# Substitutions in a minibinder against a DUF5615 protein

A tryptophan on a helix of the target, a bacterial DUF5615 domain-containing protein, marks this binding site, with leucines and arginines around it. The starting binder is a helical miniprotein of 74 residues.

Target sequence, possibly a single domain of the protein: MTFIKFHLDENVENAIAEGLRRRNIDVTTTAEVNLIGASDEQQTTFALTQKRIIFTHDADFLRLHQRQVEHAGIIYCRQGRRSIGEILQALWRIYLSHTTESMYQRLEFI

Starting binder: MKLKILLLIIMKILINIFRKILGEEEEEGEDELQDIMFDIYDELEEEEEDNEEVFEKLVKILLRKFIKIVKRKQ

In silico complex, binder last:
Amino acid sequence: MTFIKFHLDENVENAIAEGLRRRNIDVTTTAEVNLIGASDEQQTTFALTQKRIIFTHDADFLRLHQRQVEHAGIIYCRQGRRSIGEILQALWRIYLSHTTESMYQRLEFI
Amino acid sequence: MKLKILLLIIMKILINIFRKILGEEEEEGEDELQDIMFDIYDELEEEEEDNEEVFEKLVKILLRKFIKIVKRKQ
């Protein structure tokens, strides 16, 4: 019942969405929901409303968390730090380890 | 109806049992188990349709690896 759903920021590689979907994980991307060019606050509001954990390469989401903006969970990976496969495996670990509830207002670095 | 979804449910149940036995601070063992689960799920995903024989084989493998990790970490 409490399986995590993801929302991927516009700079996130399409292959990550594809890998998560192959594993029957519910994912949206910024392009699919017509949020390209929307502010980080607008994306965070969308994700919060749908109880989706944001995966992003954009450090601006770290500042949202520091300012205590409400969110349903943020997972951050510095651009170029990990391969697609490494990111998929890290997101899989979080998917298995957490619930929608345990990710609320949580920030994870991978 | 989907064996792939059933496998995900089994995997989450095993993670909860793992934590009850070894505690939430056993991160290395839990990471190892989750990495094994990643590979096992991939093998089932290669089946275009639900395959009961492959599912049962993979669940048996998962349970053996679960027990082995738990015994090593106790």

Nothing here is measured at the bench: the structures and the effect of every substitution are computed predictions. Each mutant is built on and compared with the incumbent, the best design up to that point. Target residues are labelled as such, and all others belong to the binder.

At the start, L8 and M11 of binder helix 1 and M37, F38 and Y41 of helix 2 surround target W92. Nearby, D35 pairs with target R93 and D42 with target R23.

## K4N

Predicted binding is weaker with K4N in helix 1. The lysine only grazes target N24, yet the mutant cannot be placed reliably on the target. So faint a contact does not explain the loss. K4 stays.

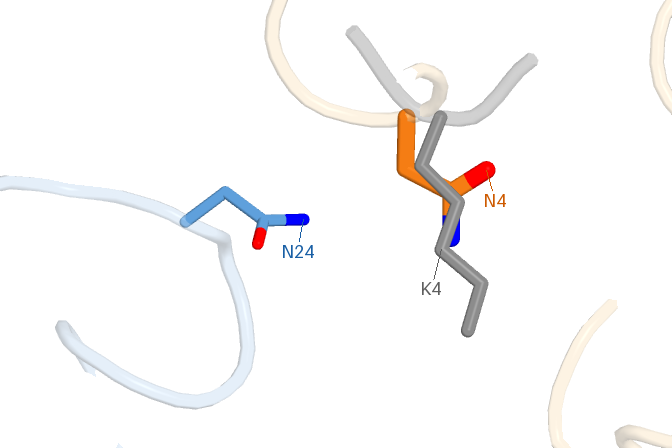
K4N near target N24, with the mutant laid onto the incumbent's pose, the old side chain gray, the new one orange and the target residue blue. Only one of the repeated predictions is pictured each time, with dashes for its possible hydrogen bonds; a bond that most other predictions lack is treated as absent in the text.

## Y41W

Y41W, in helix 2, is computed to be unfavorable and is dropped. The tyrosine lies against target R23 and W92 while hydrogen bonding to target N24 and the backbone of target R23. With tryptophan, the binding geometry is uncertain. The larger ring, which has no hydroxyl, probably cannot reproduce this combination of packing and polar contacts.

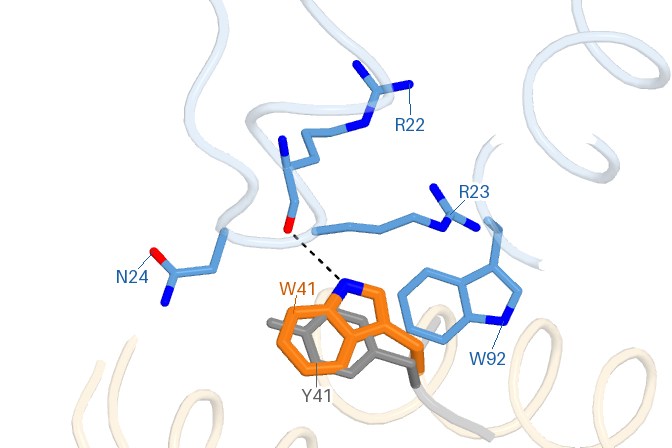
Y41W with target R22, R23, N24 and W92.

## K4Y

K4Y is expected to reduce affinity, so the starting design remains the incumbent. Again, replacing a lysine that scarcely reaches target N24 leaves no dependable complex. Both asparagine and tyrosine remove a positive charge, which may matter, but the contacts offer no clear cause.

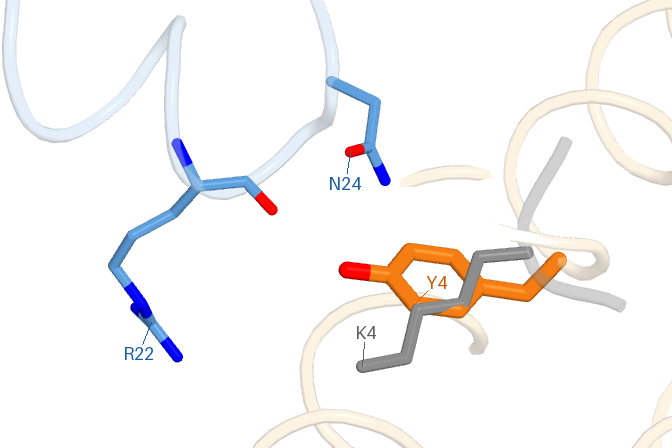
K4Y laid onto the incumbent's pose, beside target R22 and N24.

## E30K, D35W and E45W

Combining E30K, D35W and E45W in helix 2 gives weaker predicted binding, and none is kept. In the incumbent, E30 hydrogen bonds to target S97, D35 has a hydrogen bond to target Q89 and a salt bridge to target R93, and E45 rests on target R22. The mutant has no well-defined placement. Stripping acidic groups from a helix that faces arginines is a plausible cost, though no single substitution can be blamed.

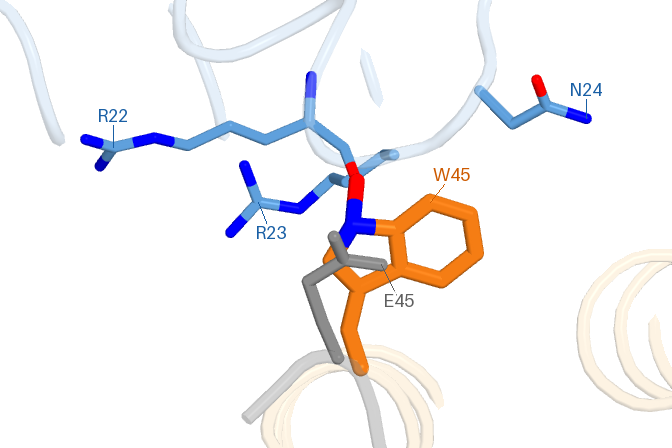
E45W with target R22, R23 and N24.

## R19Y

With R19Y in helix 1, predicted binding is essentially unchanged. Arginine touches target S97 and hydrogen bonds to its backbone, whereas tyrosine hardly reaches it. M11 gains contact with target L96, but Q34 loses its backbone hydrogen bond to target W92, M37 its packing on that tryptophan, and F38 its contact with target L88. Why these losses cost so little is unclear. The incumbent keeps R19.

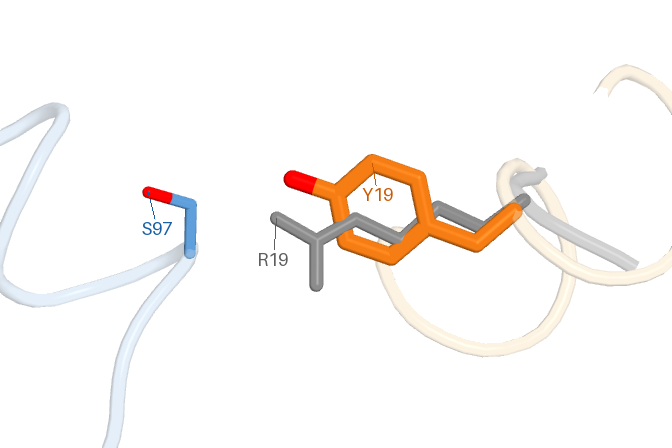
R19Y beside target S97.

## E45I

E45I is computed to be favorable, and this mutant becomes the incumbent. Glutamate at this helix 2 position leans on target R22 without a salt bridge, while isoleucine touches both target R22 and R23. Arginine has a hydrocarbon stem beneath its charged tip, and a branched nonpolar side chain may fit well against it. The gain comes despite M37 losing contact with target W92.

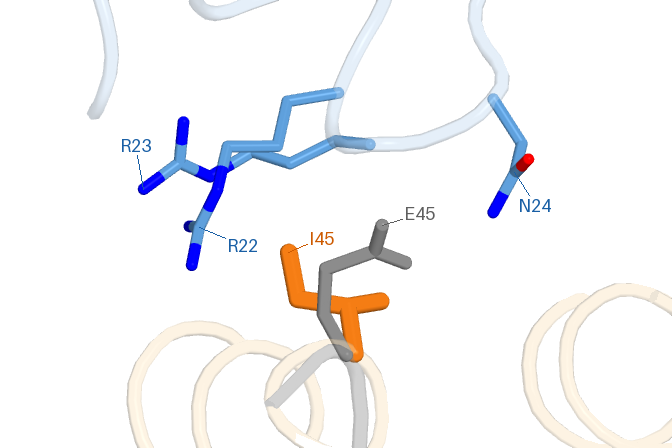
E45I with target R22, R23 and N24.

## I15V, D35E and I45R

Predicted binding is reduced when I15V, D35E and I45R are made together, and the incumbent stands. Beforehand, I15 in helix 1 skims target L96, D35 bonds to target Q89 and R93, and I45 covers target R22 and R23. Afterward, the binder's position is unresolved. R45 could be repelled by the target arginines, and the longer E35 could misalign its carboxylate, but this mutant does not separate the effects.

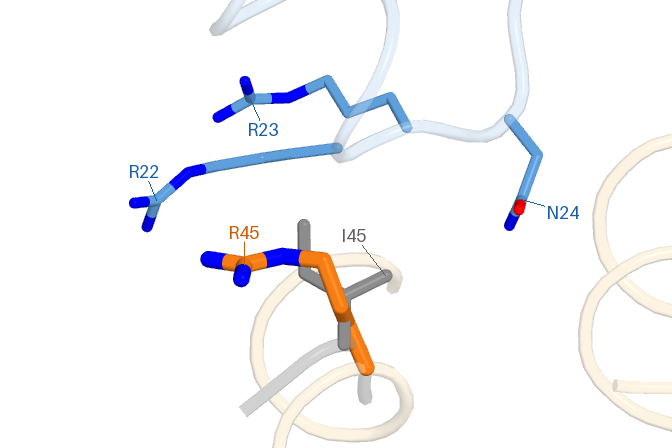
I45R with target R22, R23 and N24.

## M37G

M37G, in the middle of helix 2, is expected to reduce affinity. Methionine reaches target L96, while glycine gives up that contact and is only marginally in touch with target W92. Lost nonpolar packing and the poor helix propensity of glycine could both contribute. M37 is retained.

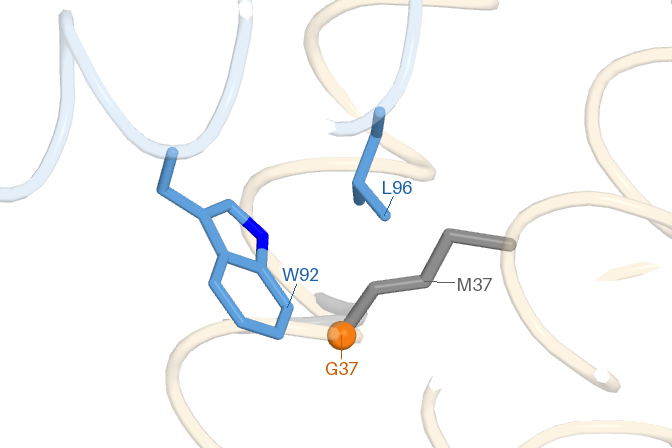
M37G with target W92 and L96.

## I13E, D42N and I45E

The mutant carrying I13E, D42N and I45E is computed to be unfavorable and is set aside. No trustworthy complex emerges. D42N removes the charge that pairs with target R23, and I45E undoes the earlier gain beside target R22 and R23. I13, in helix 1, has no consistent target contact, so any effect there is probably indirect. The individual contributions are unknown.

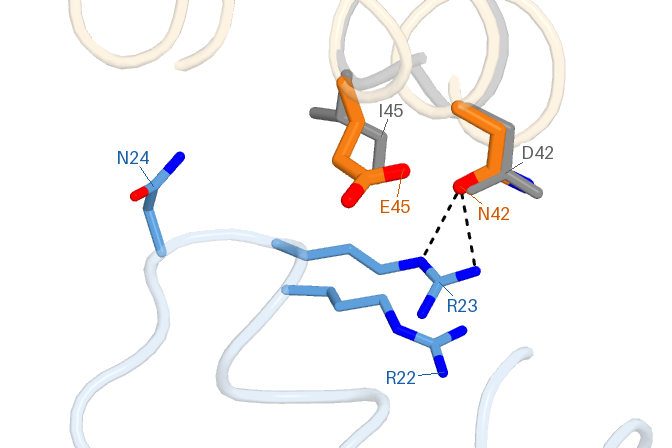
I45E and D42N with target R22, R23 and N24.

## I15V

Predicted binding is stronger with I15V alone, which is carried forward. Valine, like isoleucine, only brushes target L96. Elsewhere, D31 gains a salt bridge to target R93 and Y41 loses its hydrogen bond to the backbone of target R23. The smaller side chain may let the helices settle differently, though its own contacts do not explain the gain. The result points to D35E, I45R or both as the liability in the earlier mutant containing I15V.

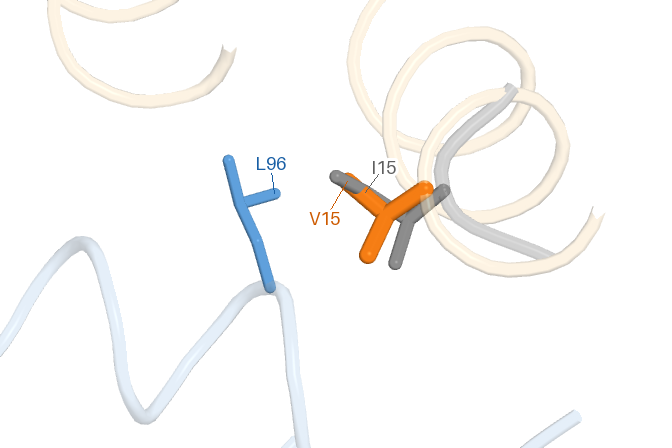
I15V beside target L96.

## F38M

F38M in helix 2 is expected to enhance affinity and joins the incumbent. Phenylalanine sits against target R23, Q89 and W92. Methionine keeps these partners and also reaches target L88, while Y41 regains its hydrogen bond to the backbone of target R23. A flexible nonpolar chain seems to follow this surface better than a rigid ring.

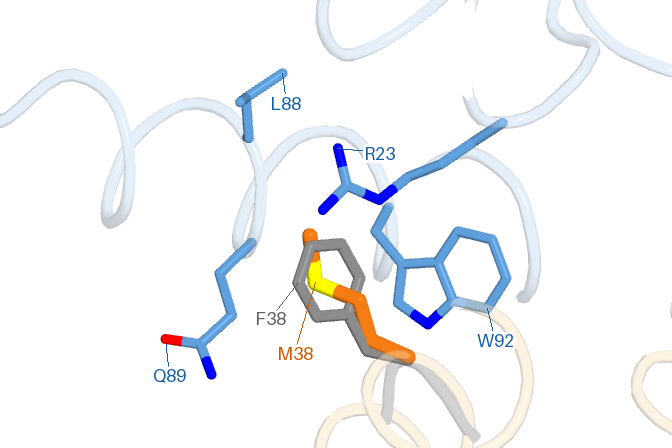
F38M among target R23, L88, Q89 and W92.

## D31N, Q34N and V54A

With D31N, Q34N and V54A together, predicted binding is improved, and all three are adopted. In helix 2, N31 still lies against target R93 but forms no salt bridge. N34 preserves the glutamine's packing on target R93 and L96 and the hydrogen bond from its own backbone to target W92, and it adds a hydrogen bond to target S97. D35 loses its hydrogen bond to target Q89. Position 54, in helix 3, makes no lasting target contact in either form. The bond to target S97 is a plausible source of the gain, but this mutant alone cannot assign credit.

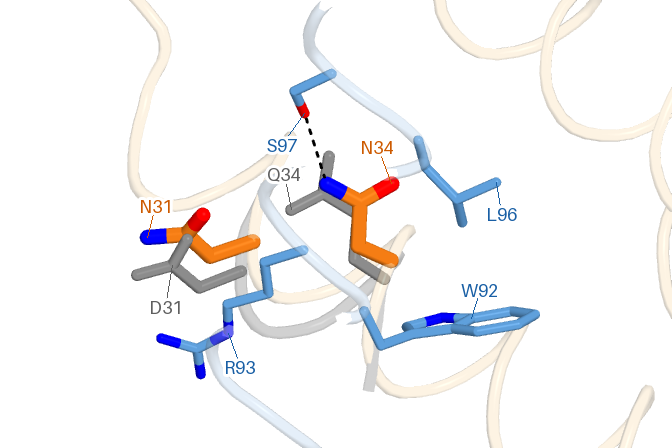
Q34N and D31N with target W92, R93, L96 and S97.

## M37V

Predicted binding is much weaker after M37V, which is rejected. Valine keeps the contact with target L96 and adds target W92, and D35 recovers its hydrogen bond to target Q89. However, M11 comes off target W92, and N34 loses both its packing on target L96 and its bond to target S97. Together with M37G, this suggests that the long, helix-friendly methionine supports the local arrangement in a way that shorter residues do not.

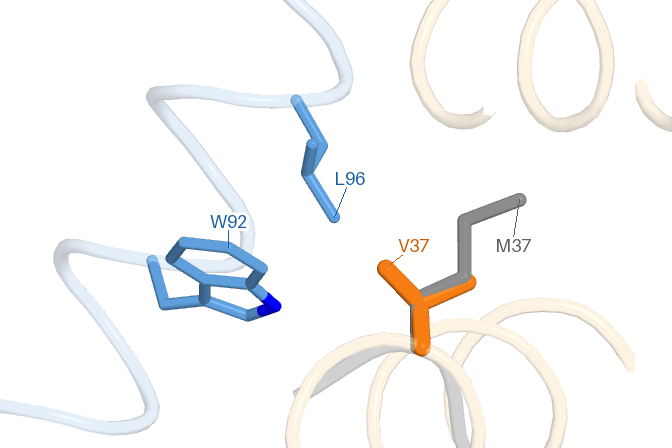
M37V with target W92 and L96.

## I45L

I45L is computed to be strongly unfavorable, so isoleucine stays. In the current incumbent, I45 rests on target R22. Leucine meets target R23 instead, while L8 picks up target Y95 and D35 hydrogen bonds to target Q89. Because the two side chains are isomers, shape is the likely issue, although the shift in contacts seems small for so large an effect.

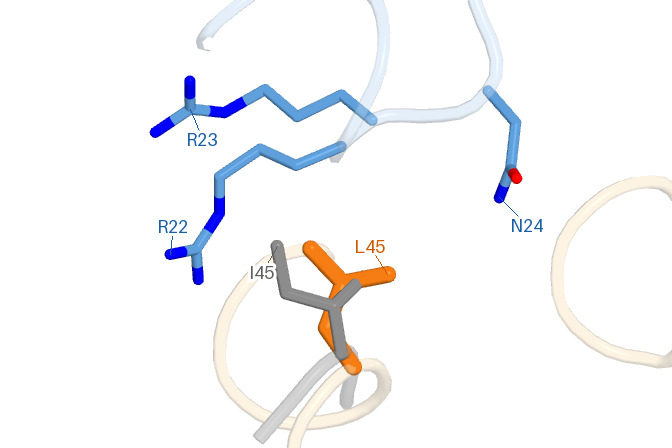
I45L with target R22, R23 and N24.

## N34Q

The reversion N34Q is expected to reduce affinity sharply and is not kept. Glutamine maintains the backbone hydrogen bond to target W92 and the packing on target R93 and L96, but the bond to target S97 disappears. With N31 and A54 still present, this isolates a preference for asparagine at position 34. Its shorter chain probably positions the amide better for the serine in this design.

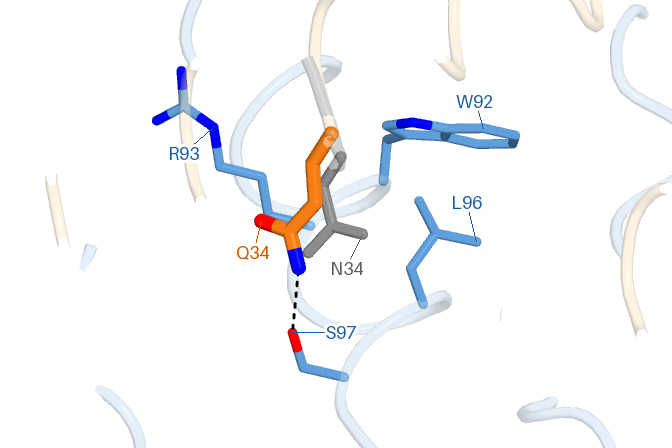
N34Q with target W92, R93, L96 and S97.

## L8P

L8P in helix 1 leaves predicted binding greatly reduced, and the incumbent is unchanged. Leucine covers target W92, whereas proline touches target F3 instead. M11 gains target L96, and Y41 loses its hydrogen bond to the backbone of target R23. Proline lacks the backbone NH that a helix relies on, so distortion may compound the loss of packing on the tryptophan.

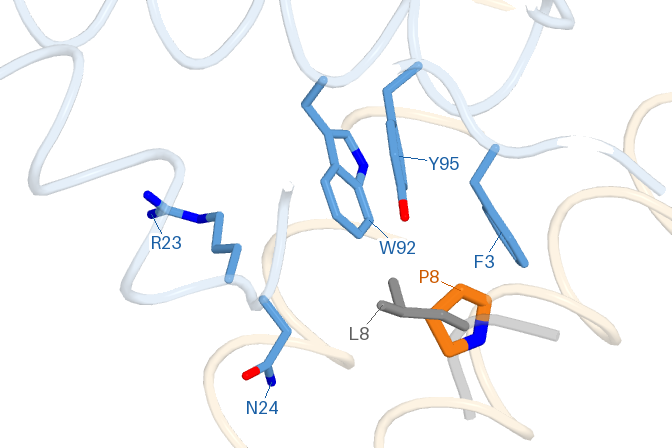
L8P with target F3, R23, N24, W92 and Y95.

## R19K

For R19K, predicted binding is stronger, making this mutant the incumbent. Lysine, just like arginine, touches target S97 and hydrogen bonds to its backbone. The contacts do not account for the gain, and the neutral result with tyrosine argues against treating positive charge here as essential.

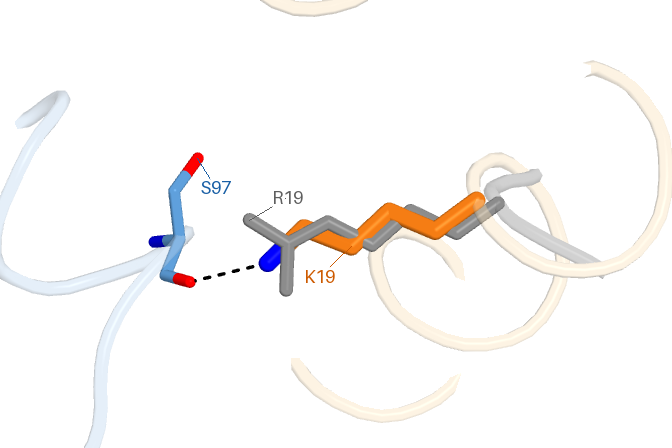
R19K beside target S97.

## L8Y

L8Y is computed to be highly unfavorable and is discarded. Leucine now contacts target F3 and W92. Tyrosine keeps both, extends to target Y95 and L96, and hydrogen bonds to the backbone of target R23. Meanwhile, I9 loses target F3, V15 loses its packing on target L96, and N34 loses its bond to target S97. The larger ring may wedge the surfaces apart, gaining contacts at the expense of the surrounding interface.

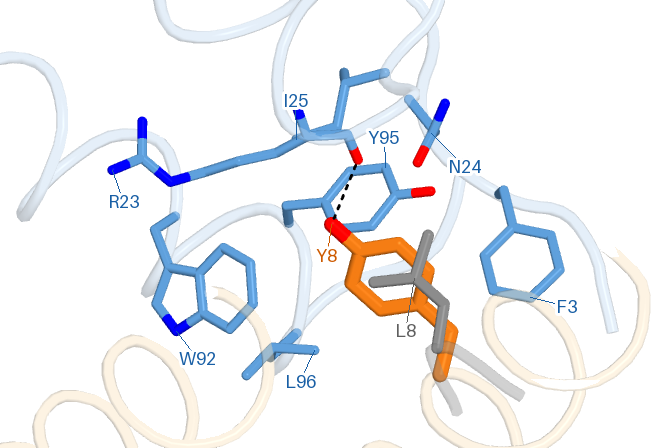
L8Y with target F3, R23, N24, I25, W92, Y95 and L96.

## The resulting design

The best design overall carries I15V, R19K, D31N, Q34N, F38M, E45I and V54A. Its predicted binding is far stronger than that of the starting binder, and its interface is modelled with confidence.

Final binder: MKLKILLLIIMKILVNIFKKILGEEEEEGENELNDIMMDIYDELIEEEEDNEEAFEKLVKILLRKFIKIVKRKQ

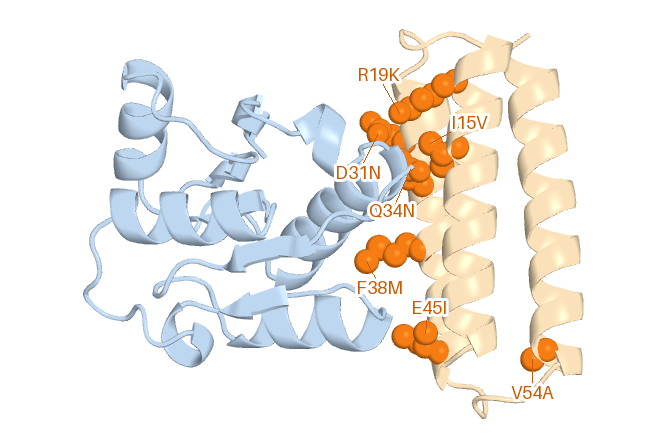
The whole final complex, with the target pale blue, the binder pale orange and the side chains that differ from the start as orange spheres.

## What this target wants from a binder

The predictions favor a closely fitted nonpolar patch around target W92 and L96. L8, M11, M38 and Y41 surround the tryptophan, while V15 and M37 meet the leucine. Among the residues compared, the preferences are leucine at 8, the smaller valine at 15, flexible methionines at 37 and 38, and tyrosine at 41, where it both packs and hydrogen bonds. Isoleucine is favored at 45, against target R22.

Polar contacts border this patch in the model. The best supported is the short amide of N34 bonding to target S97, a residue also engaged by E30 and K19. K12 bonds to the backbone of target Y95 and H98, and the acidic D35 and D42 pair with target R93 and R23, respectively. K12, E30, D35 and D42 are never varied alone, so their individual importance is inferred from the structure.

The predictions disfavor proline or tyrosine at 8, glutamine at 34, glycine or valine at 37, tryptophan at 41 and leucine at 45. They also disfavor asparagine or tyrosine in place of K4, for reasons that remain unclear. Overall, they favor side chains that fit while preserving their neighbors' interactions, since extra contacts at one position can accompany much weaker predicted binding.